Side-chain changes in a minibinder against a Limnohabitans glucosaminidase-like protein

The site posed a mixed chemical problem: nonpolar side chains to be covered, basic ones needing polar partners or water, and exposed backbone groups available for hydrogen bonds. It belonged to a mannosyl-glycoprotein endo-beta-N-acetylglucosamidase-like domain-containing protein from Limnohabitans. All structures and outcomes here came from a structural model, so they are plausible predictions that no experiment has checked.

Target sequence: MRMSNWSRHILTGLGVIFSITTTCTQAQPLGKINQDLVEAVFVEICRLNIQQPDMVMRQAILETGWMRAPFLMKRQNLFGFRNSSYLIFNQWQDSIVYYKSWQDKHYNANEHKDYGGFLKSIRYASAGYMEHLRKIQWTKSCPDQASIAPDSPRTNDSPATSTTGE

Starting binder, 73 residues: MEELKKIDLTDEEFSELFGHPASLPDDDGELEEIIQETWEALEEEGYDVDDEIKARIRRILRRLREEDKKERQ

Here is the predicted structure of the unmutated complex.
Amino acid sequence: MRMSNWSRHILTGLGVIFSITTTCTQAQPLGKINQDLVEAVFVEICRLNIQQPDMVMRQAILETGWMRAPFLMKRQNLFGFRNSSYLIFNQWQDSIVYYKSWQDKHYNANEHKDYGGFLKSIRYASAGYMEHLRKIQWTKSCPDQASIAPDSPRTNDSPATSTTGE
Amino acid sequence: MEELKKIDLTDEEFSELFGHPASLPDDDGELEEIIQETWEALEEEGYDVDDEIKARIRRILRRLREEDKKERQ
């Protein structure tokens, strides 16, 4: 709740002005990479125990031009999920939850050791797409997965959109 | 004041903002909607999106779609 204790006796109409603060902390000149946002995205990928987190992070980077593509960021859609049109999420973290739910349904690490091979096997990615992914310079690893959280149960909070065969 | 922020990027820098999104729509009408959403998103952030900038965005997104189509063949 962004309503704060500042409005003890005047609870009317002040909320809009205070929402600007959040926007200002993330504002970057057009063309510059917002490193805080980039890092926050990777932290969220790790927190959700997404498998192959370095490759998944590279997908987000590639799809959004380092979290800058205006039409995707307006939709809070870090992975370009779409059926007839690009999905709209309330916040970008929800698109990562959606990815986790999709991955849990479709990816079995015992059947595919190589995540790129998996993505090609389901026609998610072309050879050209995979070439672009290999060029993304992201080398960070998540902290020890065993220490992050053994419970990652609430990945089903995705927006209610159906997957059209992603 | 109402001074809009100038988009001062080269074509290459501007193109890099869009990355390489997968599966840009084949339908021209759907792509035009994405182009317009891009204009609107930049206007909402306070940028001056004049006719020259609009044309650059359309050109970039159409090129990215054609590149993606070629890579899928």

In the starting model, the binder's first two helices and nearby loops lay against target L30, P70 and F71. The loop joining those helices ran past target L62, E63 and R82, and helix 3 reached target G128 and H132. Each variant was made from, and compared with, the best design so far, called the working design.

Variant 1. L24I was predicted to be neutral. Binder L24, in the loop between helices 1 and 2, only grazed target F71, R82 and Y86, and isoleucine grazed just the latter two. Neighboring binder P25 gained contact with R82 and Y86. The working design stayed as it was.

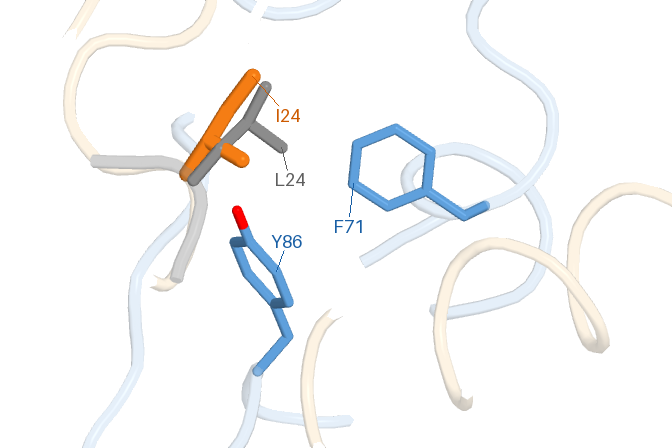
L24I near target F71 and Y86, with the old side chain gray, the new one orange and target residues blue. Each close-up shows one of several predicted models, with close polar atoms joined by dashes; some don't hold up in repeat predictions, and the text doesn't count them.

Variant 2. With T38Y, predicted binding was much weaker. On helix 2, threonine had rested against target P70, and tyrosine reached F71 as well. However, binder E16 and L17 lost their backbone hydrogen bonds to target R68 and A69, and binder F18 left F71. Despite gains at binder H20 and E71, the ring probably crowded helix 1 out of position. It was dropped.

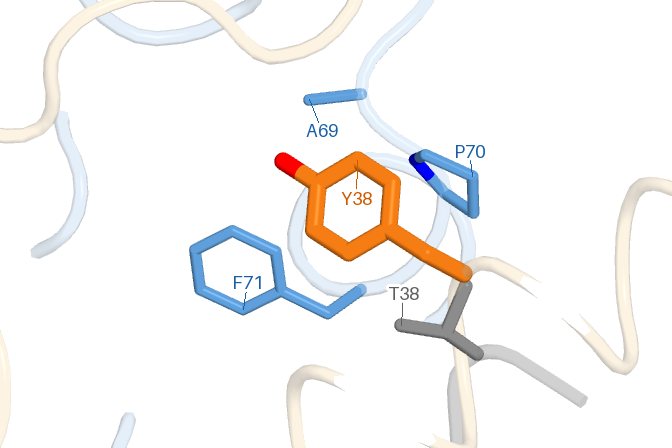
T38Y with target A69, P70 and F71.

Variant 3. I7L and E44R together ranked far lower and were discarded. Either residue at loop position 7 touched target L30. On helix 2, E44 had formed a salt bridge with target K74, whereas arginine found no lasting partner. Binder F18 also lost target F71, and binder E71 its hydrogen bond to H132. Charge reversal beside a lysine was a plausible cause, though neither change was tested alone.

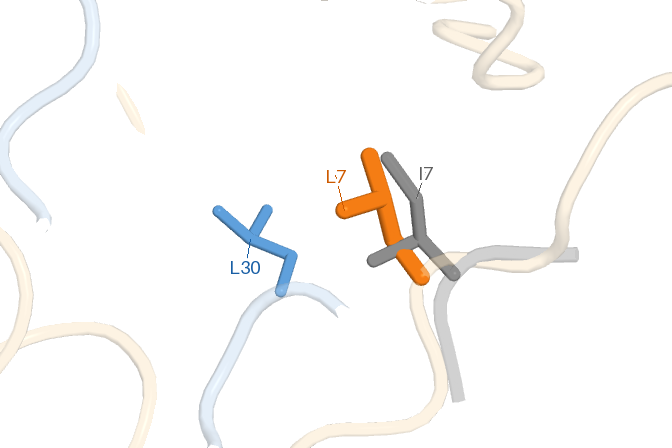
I7L beside target L30.

Variant 4. T38S was predicted to be beneficial and entered the working design. Serine, lacking threonine's methyl group, only brushed target P70 and F71, so added contact did not explain the gain. Taken with the tyrosine result, this suggested a tight spot where a smaller side chain let the surrounding interface settle.

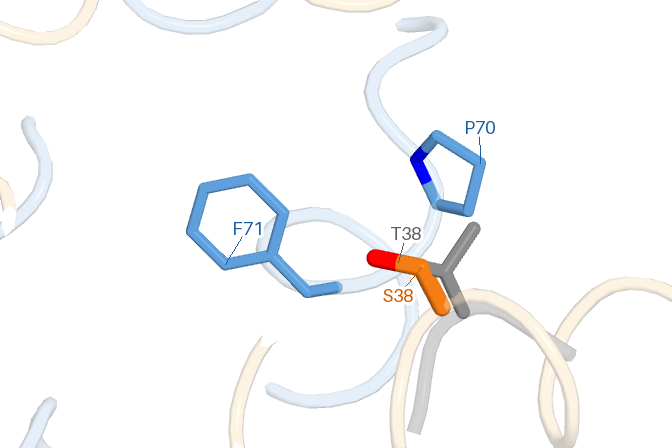
T38S facing target P70 and F71.

Variant 5. Predicted affinity was far lower with P21N and E45R, and the pair was rejected. Binder P21, in the loop after helix 1, had lightly touched target L62, E63 and F71, while E45 on helix 2 had skimmed Q26. The variant could not be placed reliably on the target, so its contacts offered no explanation. Losing proline may have loosened the loop, but the charge reversal could also have mattered.

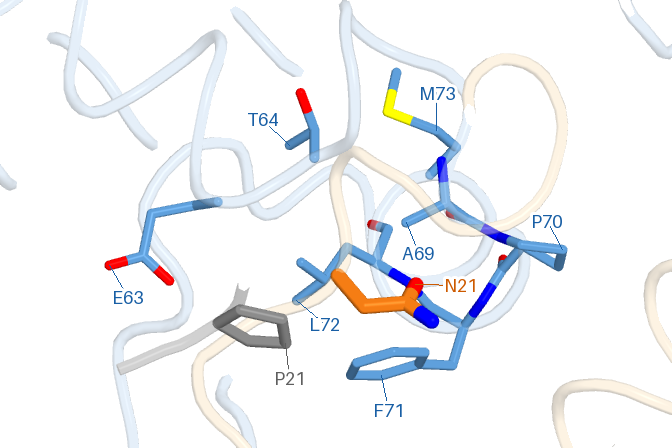
P21N laid onto the earlier design's pose, near target E63, T64, P70 and F71.

Variant 6. E37R was predicted to diminish binding sharply. The helix 2 glutamate had lain along target F71, K74 and R75 and formed a salt bridge with R75. Arginine kept contact only with R75, putting positive charges close together. Repulsion in place of attraction was the likely cost, and E37 was retained.

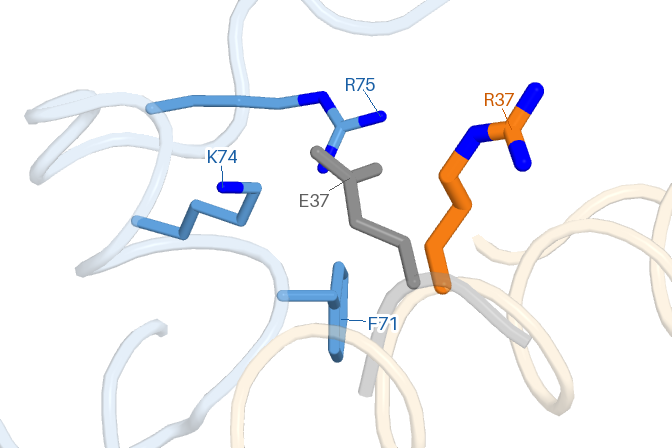
E37R among target F71, K74 and R75.

Variant 7. The combination of Y47D and R72K was predicted to be strongly deleterious. Binder Y47, in the loop after helix 2, had covered target L30 and hydrogen-bonded to its backbone; aspartate did neither. On helix 3, R72 had bonded to the backbone of target R123 and Y124, while lysine engaged only Y124. The binder shifted, with I7 and L9 leaving target L30 and L9 also leaving G31. A charge probably suited this nonpolar patch poorly, although the changes were not separated. Neither was kept.

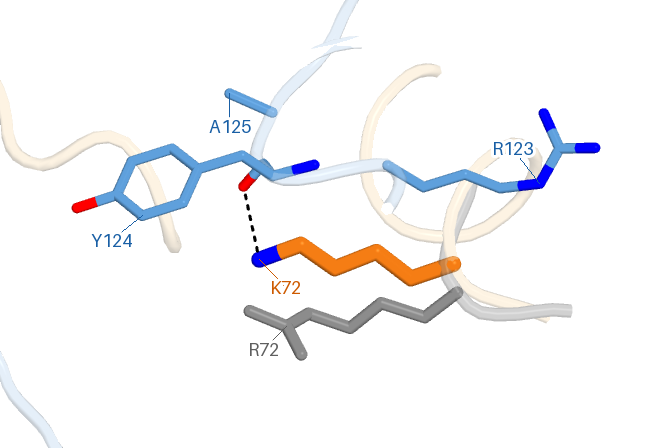
R72K near target R123, Y124 and A125, with the old binder laid onto the new pose.

Variant 8. G19F with I34L ranked much lower and was set aside. Binder G19, just after helix 1, had sat lightly against target L62, T64 and G65; phenylalanine pressed against L62 and H132. On helix 2, I34 had spanned target F71 and Y86, but leucine reached only F71. The binder moved, its A22 meeting target Y124 and its L9 losing G31. Either bulk in the loop or the altered branching at 34 could have been responsible.

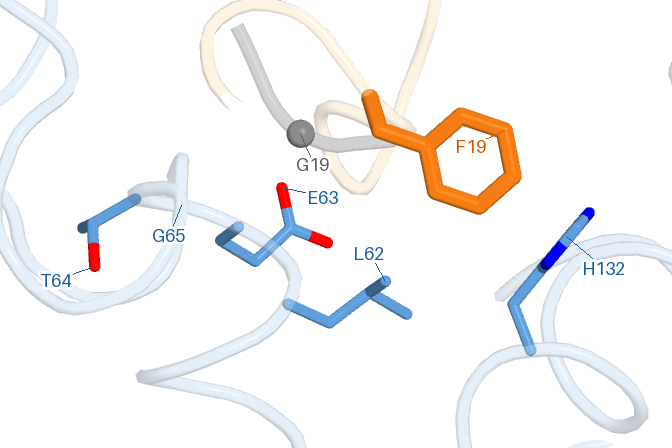
G19F with target L62, T64, G65 and H132.

Variant 9. E13D left predicted affinity essentially unchanged. Neither acid at this helix 1 position made lasting contact with the target, so shortening the side chain presumably disturbed little. The working design kept E13.

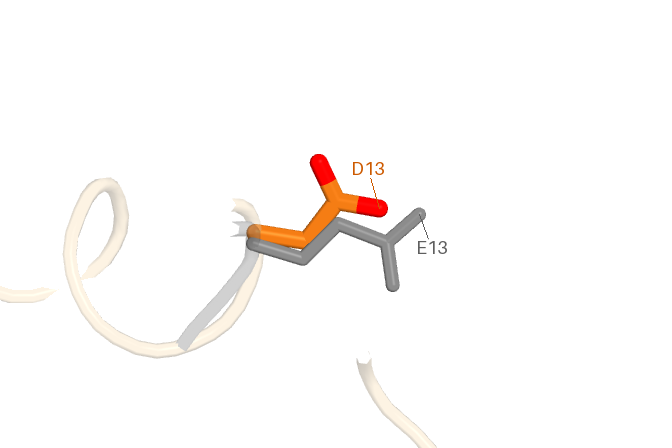
E13D, with no target residue close enough to be drawn.

Variant 10. For E30Y, predicted binding was about the same. The helix 2 glutamate had formed a salt bridge with target R82. Tyrosine instead lay against target S85 and Y86 and hydrogen-bonded to the Y86 backbone. The new interactions apparently just offset the lost one, and the change was not adopted.

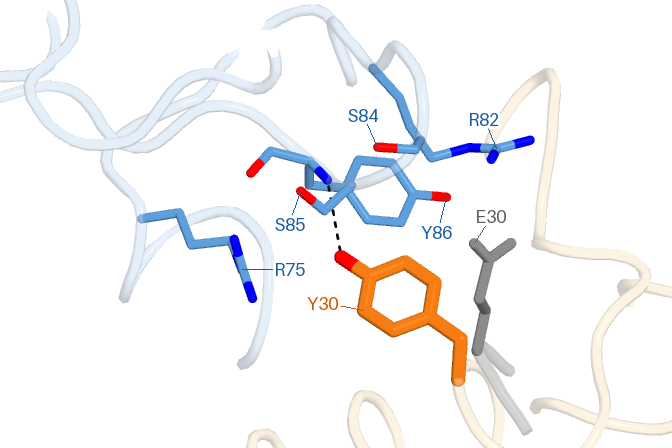
E30Y near target R82, S85 and Y86.

Variant 11. R72E was predicted to be neutral and was not carried forward. Glutamate gave up the arginine's hydrogen bonds to the backbone of target R123 and Y124. The salt bridge from binder E30 to target R82 also disappeared, binder E71 traded its bond to H132 for one to the G128 backbone, and binder P25 met Y86. This tolerance pointed toward Y47D as the likelier problem in variant 7.

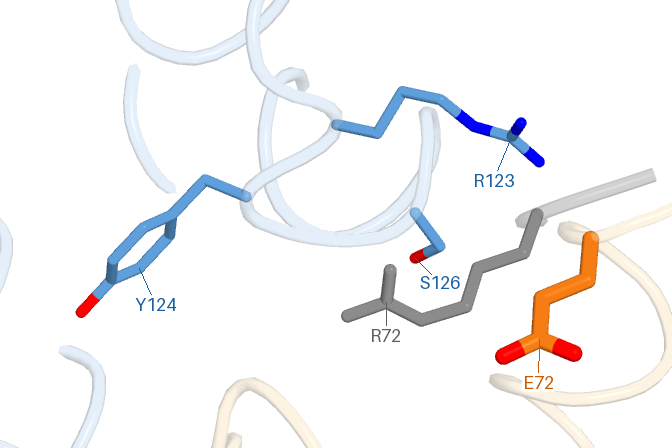
R72E near target R123, Y124 and S126.

Variant 12. L17M and E37S together were predicted to boost binding, and both joined the working design. On helix 1, methionine preserved leucine's contacts with target L30 and R68 and its backbone hydrogen bond with A69, while also reaching G31 and P70. Its flexible chain may have filled that space better. Serine at 37 replaced the salt bridge to target R75 with a hydrogen bond and gave up contact with F71 and K74. Neither change could be credited individually.

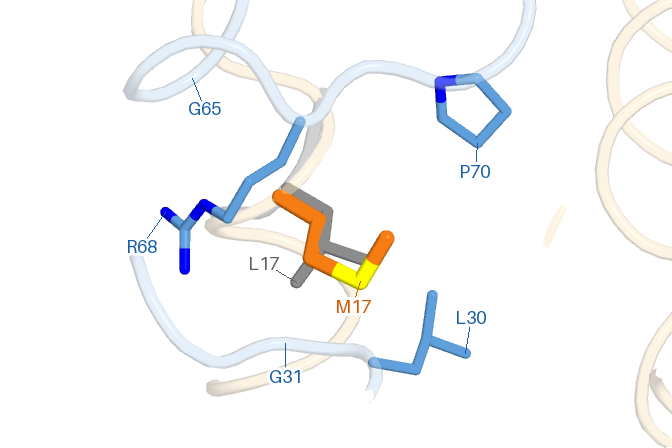
L17M among target L30, G31, R68 and P70.

Variant 13. E16S ranked level with the working design and was not kept. This helix 1 residue bonded to target R68 through its backbone, which serine did equally, probably explaining the tolerance. Binder L9 lost target G31 and binder M17 lost P70, at no evident cost.

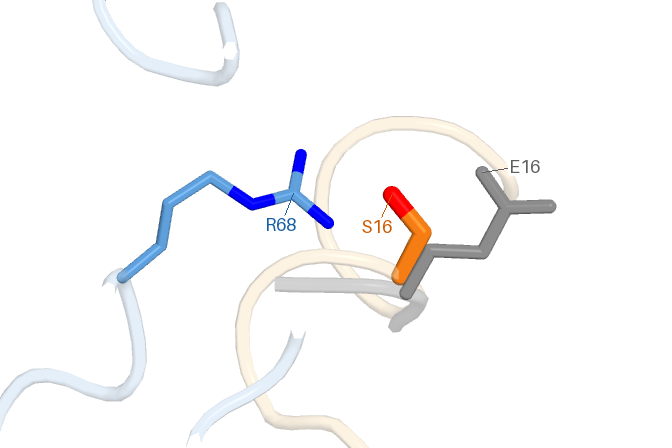
E16S beside target R68.

Variant 14. Pairing L24I with Y47F made no appreciable difference to predicted affinity. Binder L24 had by now settled against target F71; isoleucine instead made a backbone hydrogen bond to R82, amid small rearrangements of the loop's contacts. Phenylalanine at 47 still covered target L30 but lacked the hydroxyl that had bonded to its backbone. The ring therefore seemed more important than the hydroxyl. The working design was unchanged.

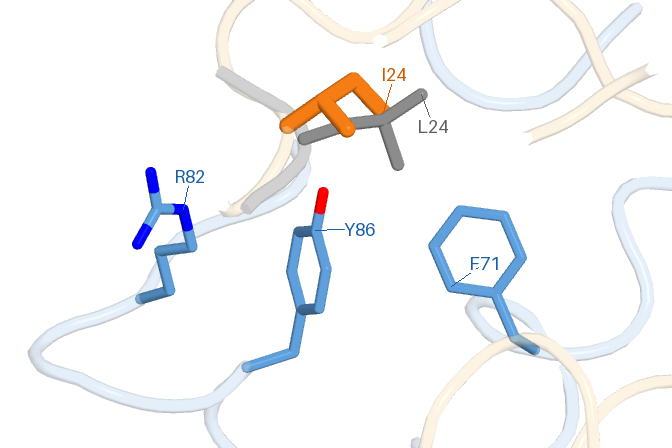
L24I with target F71, R82 and Y86.

Variant 15. Predicted binding was far weaker with L9W and S37L, and both were dropped. Tryptophan at loop position 9 touched target L30 and G31 as leucine had, but binder I7 lost L30 and M17 lost G31, suggesting crowding. Leucine at 37 lay against target F71, K74 and R75 but could not replace serine's hydrogen bond to R75. Either change might have caused the decline.

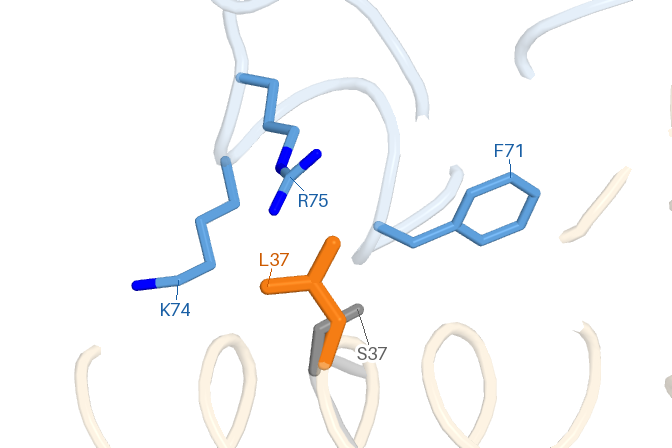
S37L among target F71, K74 and R75.

Variant 16. K6P was predicted to be neutral. Neither lysine nor proline at this binder loop position held any contact with the target, and the loop apparently accepted the stiffer residue. K6 was retained.

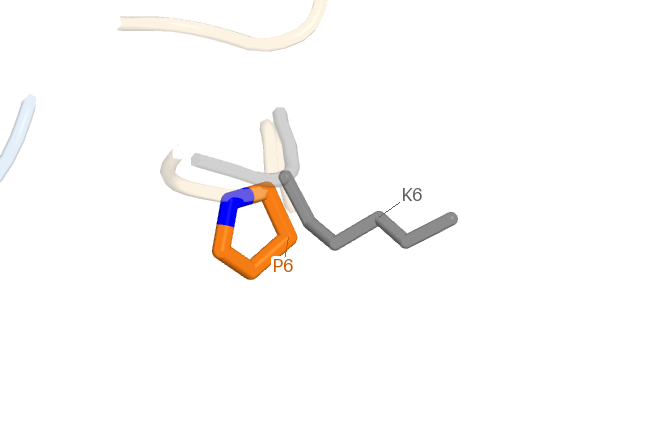
K6P, with no target residue near enough to be drawn.

The best design overall was variant 12, carrying L17M, E37S and T38S. It ranked higher than the start, and its interface was modelled with confidence.

Final sequence: MEELKKIDLTDEEFSEMFGHPASLPDDDGELEEIIQSSWEALEEEGYDVDDEIKARIRRILRRLREEDKKERQ

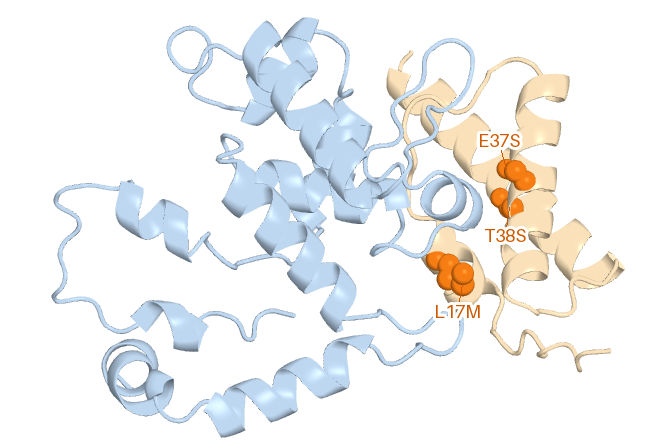
The final complex, with the target pale blue, the binder pale orange and the side chains that differ from the start as orange spheres.

The predictions favored close nonpolar cover over two parts of the target. Binder I7, L9, M17, L42 and Y47 surrounded target L30, with either tyrosine or phenylalanine acceptable at 47. Binder F18, P21, L24, I34, A41 and L61 helped cover target P70 and F71, beside which position 38 did best as a small serine. Backbone hydrogen bonds from binder residues 16, 17, 20, 22 and 23 secured helix 1 and the following loop.

Opposite target R75, the predictions favored a hydrogen-bond acceptor at binder 37, either serine or glutamate, and opposite K74 they supported keeping E44. Binder positions 6, 13, 16, 30 and 72 tolerated the substitutions tried. The clearest things to avoid were bulk at 38 and positive charge at 37. Paired changes also cautioned, less certainly, against arginine at 44, aspartate at 47, leucine at 37, large rings at 9 or 19, and loss of P21.